User: The target is a phosphopantetheine-binding protein from Candidatus Rokubacteria bacterium.

Its sequence: MNDVSREVYRIVGETLRVPPGELRPDLPIRAIPNAESIKMLTVILKVEKQFDVEIPDEATFGIETVGQFDELVQMLAAERAAANAR

The starting nanobody: QVQLVESGGGSVQPGGSLRLSCVVSGYTSSHYVVGWFRQVPGKGLEWVSGIITRSGNKYYADSVKGRFTISQDNAKNTVYLQMNSLKPEDTAMYYCAALVLSDDTDEDKEYWGKGTQVTVSS

Here is the predicted structure of the unmutated complex.
Amino acid sequence: MNDVSREVYRIVGETLRVPPGELRPDLPIRAIPNAESIKMLTVILKVEKQFDVEIPDEATFGIETVGQFDELVQMLAAERAAANAR
Amino acid sequence: QVQLVESGGGSVQPGGSLRLSCVVSGYTSSHYVVGWFRQVPGKGLEWVSGIITRSGNKYYADSVKGRFTISQDNAKNTVYLQMNSLKPEDTAMYYCAALVLSDDTDEDKEYWGKGTQVTVSS
Repeated sequence: MNDVSREVYRIVGETLRVPPGELRPDLPIRAIPNAESIKMLTVILKVEKQFDVEIPDEATFGIETVGQFDELVQMLAAERAAANAR
Repeated sequence: QVQLVESGGGSVQPGGSLRLSCVVSGYTSSHYVVGWFRQVPGKGLEWVSGIITRSGNKYYADSVKGRFTISQDNAKNTVYLQMNSLKPEDTAMYYCAALVLSDDTDEDKEYWGKGTQVTVSS
């Protein structure tokens, strides 16, 4: 697990209070009780701040699991890092 | 101290429009989320819409997407919810809430307004 993924899972688990052992890549976001609240927007805010990225509403369409959210963030963070290295 | 005050509620006929306002005061951090929630007496809170105030990114519940628009005026520290094509099912007490990131702790702090009533009936 790379550093980006480690931070994404930490943010999700801490912000949405996902029990230890349940925080797996195949965990459906809709199965997380706090994801239907302001706490999910807080996850997005924390990720955007941590990685200096923007996660638009349309980018989350089709995201069903925590692992898919992690992949989206990894992609955005890699694009940001490539732009900064230029 | 952070305070949120909602306004703009009222009674309208089906198909009508209302604009709710949420004025946020006492805030000193640049990192917060404002959300709109609604509640019918005897039922749980339903999230309606949210905005990340720094980026302006907007989010909607499926039940209101296409009919409601969230926006902000940072000069007035105000978040708006424009509600169009209102239905009787939209009748509820509407609350705004803010979640503010702490710069020096792990804790997020939630602040809630007192609510504004929206009634859609013929």

Where does the nanobody sit?

Reply: It covers a hydrophobic helical face formed by the target's Ile38, Leu41, Ile44 and Leu45, bordered by Lys46, Lys49 and a loop containing Ile55. All structures are computed, and every effect reflects a predicted interface score, not a measurement.

User: What does Y32F do?

Reply: The binder's Tyr32, in CDR1, only grazes target Leu45. The mutant ties with the starting design, which stays as the template, the best design so far and the base for each mutant. Phenylalanine is just as peripheral, and binder Val33 loses contact with target Ile38 at no apparent cost.

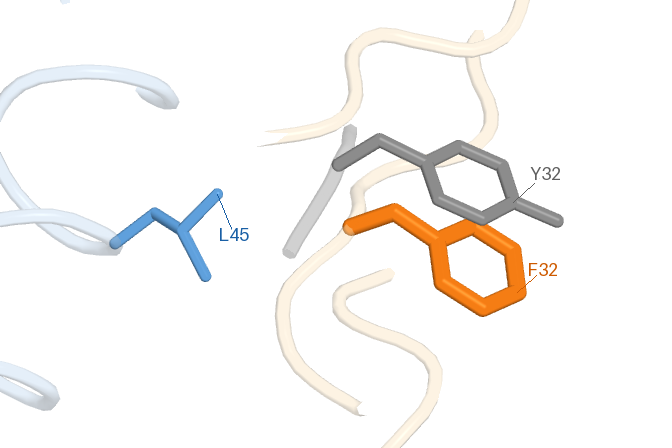
Y32F beside target Leu45, with the old side chain gray, the new one orange and the target blue. Throughout, dashed lines are the polar contacts of just the one model drawn; the text goes by what most predictions agree on, which may be fewer bonds.

User: And G35I?

Reply: Binder Gly35 lies just within reach of target Ile38. This mutant is inferior by the score and has no reliable pose. There may be no room for a branched side chain.

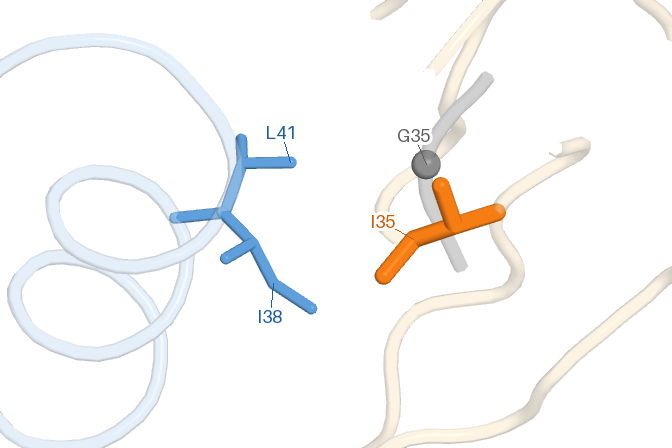
G35I with target Ile38 and Leu41.

User: What about K58R?

Reply: Lys58, in CDR2, brushes target Asp57. The score is essentially unchanged. Arginine keeps both the charge and the marginal contact.

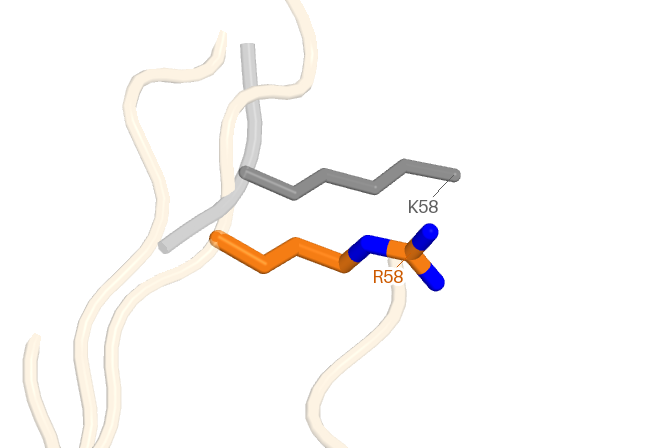
Close-up of K58R, with no target residue near enough to draw.

User: How does I52Y fare?

Reply: Ile52 of CDR2 rests against target Ile44. By the score, tyrosine is inferior. The binder's placement becomes uncertain, so crowding by the larger ring is only an inference.

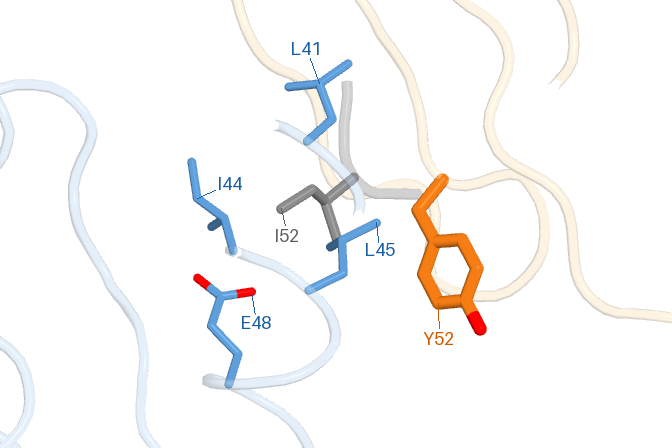
I52Y with target Leu41, Ile44, Leu45 and Glu48.

User: And K58T?

Reply: Binder Lys58 has only its faint contact with target Asp57, and the mutant scores level with the template. Threonine is equally marginal, and a new salt bridge from binder Asp103 to target Lys49 brings no net gain.

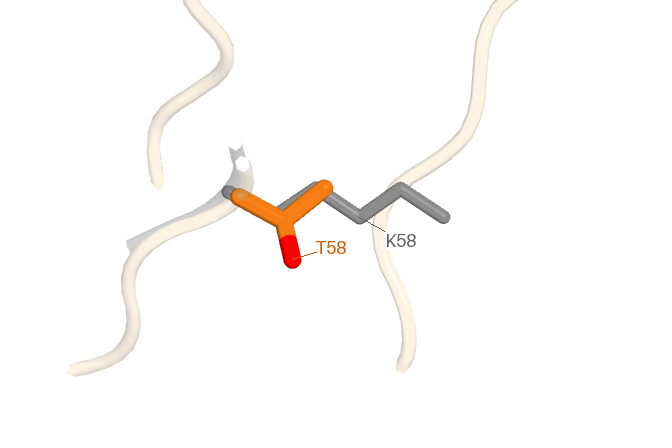
Close-up of K58T, with no target residue in drawing range.

User: What happens with I52S?

Reply: This replaces the binder isoleucine lying against target Ile44, and it is inferior by the score. No dependable pose emerges. Since small, polar serine and bulky tyrosine both fall short, the position probably favors a medium-sized aliphatic side chain.

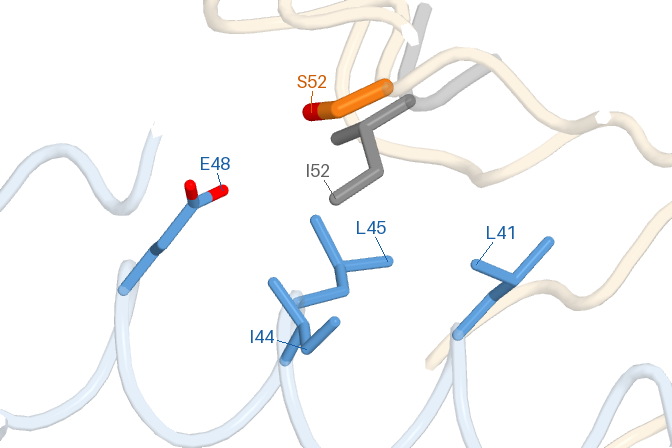
I52S with target Leu41, Ile44, Leu45 and Glu48.

User: What about Y32V?

Reply: Binder Tyr32 hardly reaches target Leu45. The mutant is superior by the score and becomes the template. Valine hardly reaches it either, so the contacts do not explain the gain.

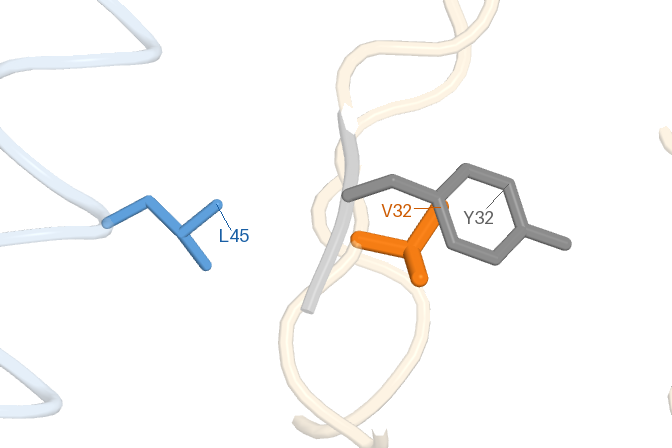
Y32V beside target Leu45.

User: And D106I?

Reply: In this template, Asp106 of CDR3 forms a salt bridge with target Arg10. The score holds steady, so the mutation is not kept. Isoleucine lies against target Ile11 and Lys46, while binder Trp47 gains contact with target Glu36. The added packing may offset the lost charge pair.

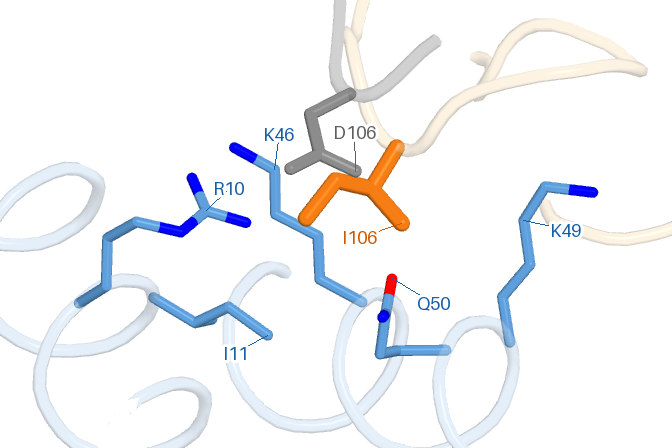
D106I with target Arg10, Ile11, Lys46, Lys49 and Gln50.

User: What does G50R do?

Reply: Binder Gly50 makes glancing contact with target Leu41. Arginine is far inferior by the score, with no trustworthy pose. A long, charged side chain probably fits poorly against this hydrophobic face.

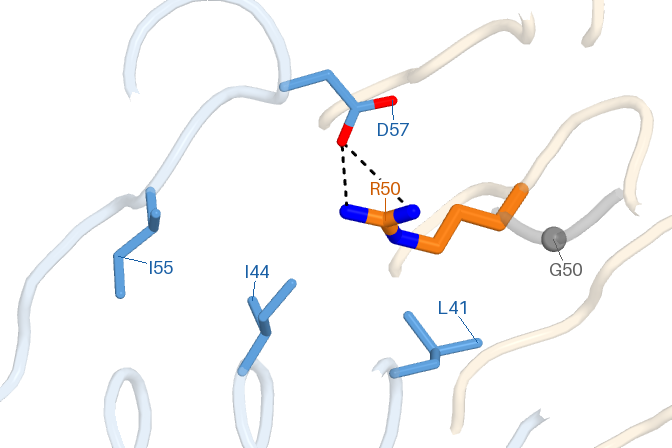
G50R with target Leu41, Ile44, Ile55 and Asp57.

User: How about N57L?

Reply: Asn57, in CDR2, hydrogen-bonds to the backbone of target Ile55. By the score this mutant is far superior, and the template now carries Y32V/N57L. Leucine nestles against target Ile44 and Ile55, while binder Trp47, Ile52 and Arg54 gain contacts with target Glu36, Glu48 and Glu54, respectively. Burying nonpolar surface here seems to be worth more than the hydrogen bond.

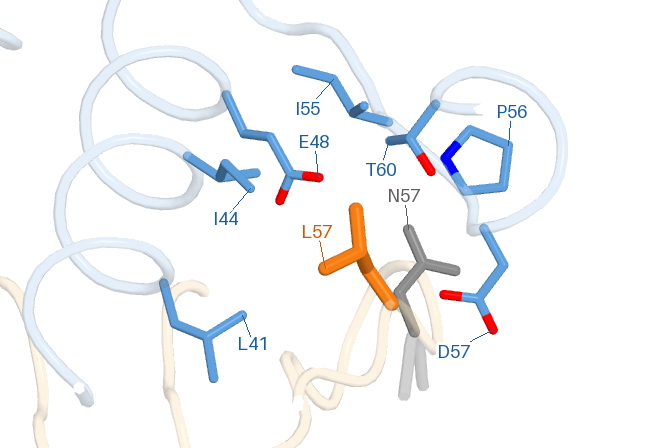
N57L with nearby target residues, including Ile44, Glu48 and Ile55.

User: And T105S?

Reply: Thr105 of CDR3 hydrogen-bonds through its backbone to target Lys49. The mutant is equivalent by the score. Serine preserves that bond, so threonine's methyl group appears dispensable.

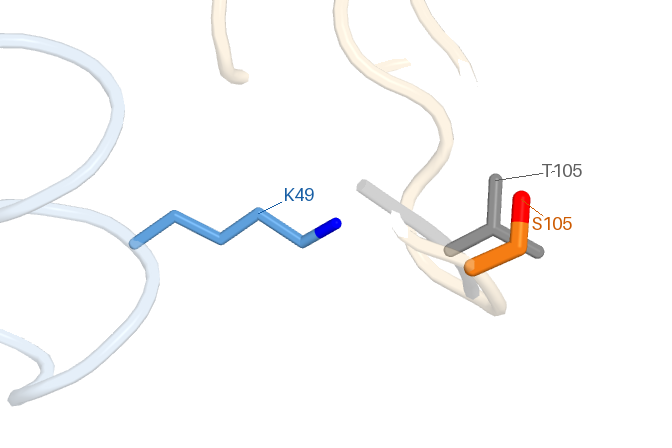
T105S beside target Lys49.

User: What comes of Y59Q?

Reply: Tyr59 of CDR2 leans on target Met40 and Leu41 and hydrogen-bonds to the backbone of Ala35. The score is about the same. Glutamine keeps the packing without the bond, suggesting that neither that bond nor the ring is essential.

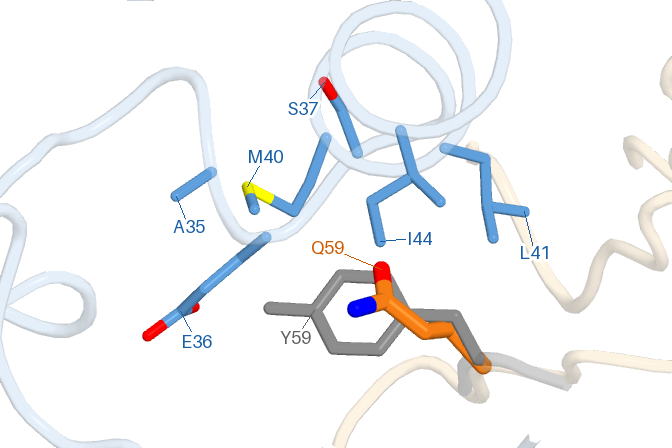
Y59Q with nearby target residues, including Ala35, Met40 and Leu41.

User: What about L99K/D106Y?

Reply: In the current template, binder Leu99 skims target Thr42 and Leu45, and binder Asp106 only grazes target Arg10, Lys46 and Lys49. The pair ties with the template. Lys99 meets target Ile38, and Tyr106 lies against target Lys46 and Gln50, hydrogen-bonding to the latter. Binder Thr105 loses its bond to target Lys49, so gains and losses may cancel.

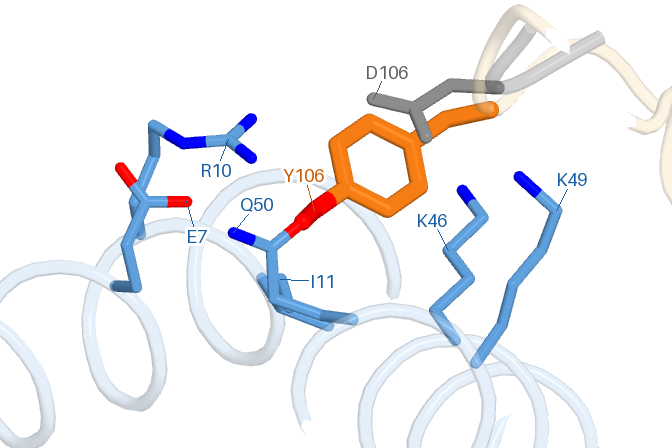
D106Y with nearby target residues, including Arg10, Lys46, Lys49 and Gln50.

User: And T105R?

Reply: Binder Thr105 holds target Lys49 by a backbone hydrogen bond. Arginine leaves the score about where it is. The bond persists, as with serine, which probably explains the tolerance for such different side chains.

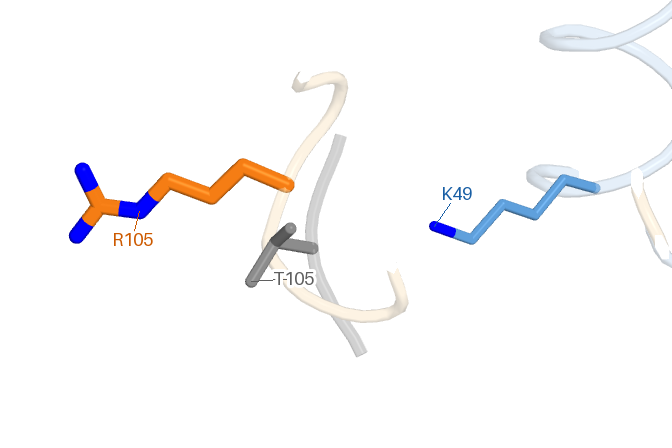
T105R beside target Lys49.

User: How does G50S/G56A fare?

Reply: These binder glycines lightly touch target Leu41 and Asp57, respectively. The mutant is far inferior by the score. Ser50 now presses on target Leu41, while Ala56 remains marginal. Binder Leu57 trades target Ile55 for Asp57, binder Ile52 loses target Glu48, and binder Lys58 loses the salt bridge to target Asp57 that it has in this template. Added bulk or reduced backbone freedom may shift CDR2, but neither mutation can be blamed alone.

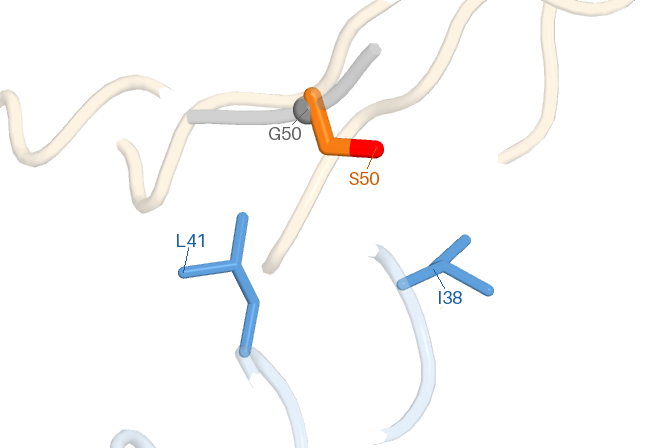
G50S with target Ile38 and Leu41.

User: What about S55K/K58I?

Reply: Binder Ser55 hydrogen-bonds to target Glu48 and touches Glu54, while binder Lys58 holds target Asp57 by a salt bridge and a backbone hydrogen bond. By the score, the pair is far inferior. Lys55 forms salt bridges with target Glu48 and Asp57 and bonds to the backbone of target Ile55, but Ile58 makes no lasting contact. Despite some gains elsewhere, binder Arg54 loses its bridge to target Asp52 and its packing against Glu54, and binder Ile52 loses target Glu48. Disruption of the CDR2 network probably outweighs the new bonds, though the two mutations' effects cannot be separated.

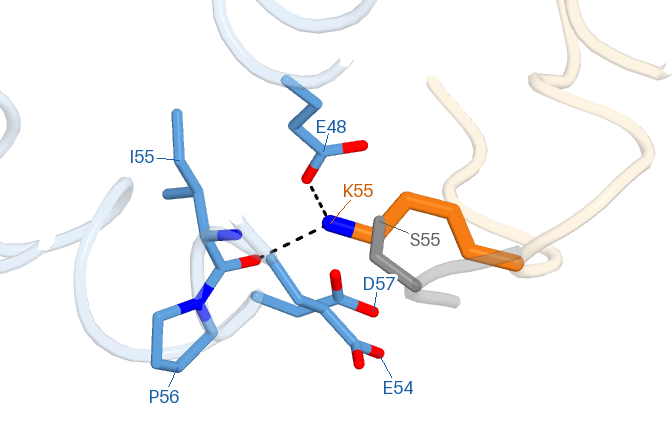
S55K with target Glu48, Glu54, Ile55, Pro56 and Asp57.

User: And V33I/Y59M?

Reply: Binder Val33 contacts target Ile38, Leu41 and Leu45, while binder Tyr59 contacts target Met40 and Leu41 and bonds to the Ala35 backbone. The mutant is superior by the score and becomes the template. Ile33 retains target Leu41 and Leu45, and Met59 retains Met40 and Leu41. With no new partners, a better hydrophobic fit is plausible, but neither mutation is tested alone.

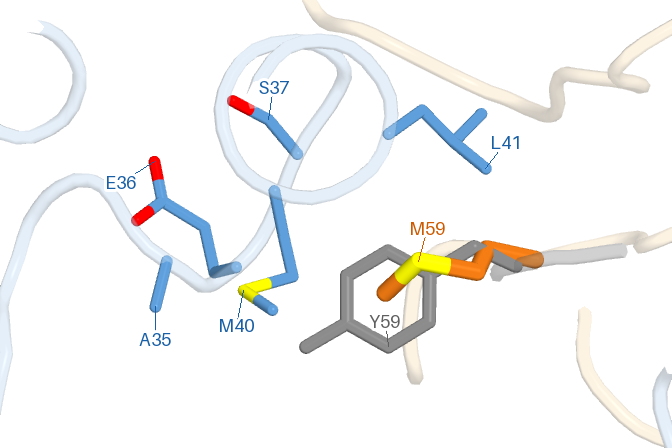
Y59M with nearby target residues, including Ala35, Met40 and Leu41.

User: Which design is best overall, and what does this target want?

Reply: The best carries Y32V/V33I/N57L/Y59M. It is far superior to the start by the score, and its interface is confidently predicted.

Its sequence: QVQLVESGGGSVQPGGSLRLSCVVSGYTSSHVIVGWFRQVPGKGLEWVSGIITRSGLKMYADSVKGRFTISQDNAKNTVYLQMNSLKPEDTAMYYCAALVLSDDTDEDKEYWGKGTQVTVSS

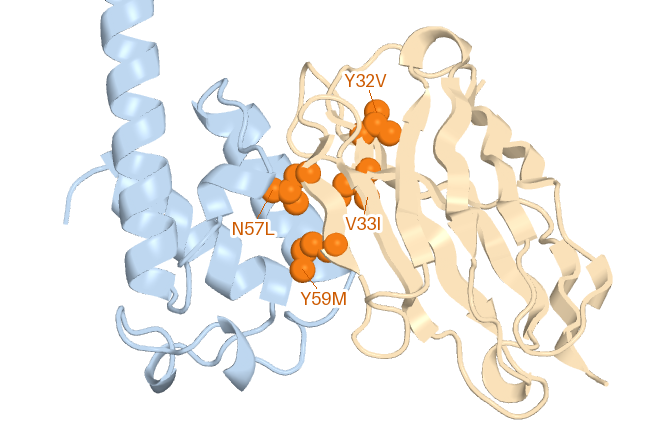
The whole final complex, with the target pale blue, the binder pale orange and side chains that differ from the start as orange spheres.

The predictions favor a hydrophobic center. Binder Ile33, Ile52, Leu57, Met59 and Leu101 cover target Met40, Leu41, Ile44, Leu45 and Ile55, while framework Phe37 and Trp47 cover target Ile38. Leucine at binder position 57 has the clearest support, and valine at 32 helps for reasons the contacts leave open.

Around that center, they favor complementary polar groups. Binder Arg54, Ser55 and Lys58 meet the target's acidic Glu48, Asp52, Glu54 and Asp57, while the CDR3 backbone and Asp106 hold target Lys49. Binder positions 105 and 106 tolerate varied side chains.

The predictions disfavor bulky replacements for binder Gly35 or Gly50, tyrosine or serine at 52, and the pairs G50S/G56A and S55K/K58I. Binder Lys58 accepts substitution while its contact is faint, but that tolerance may not carry over once it forms a salt bridge.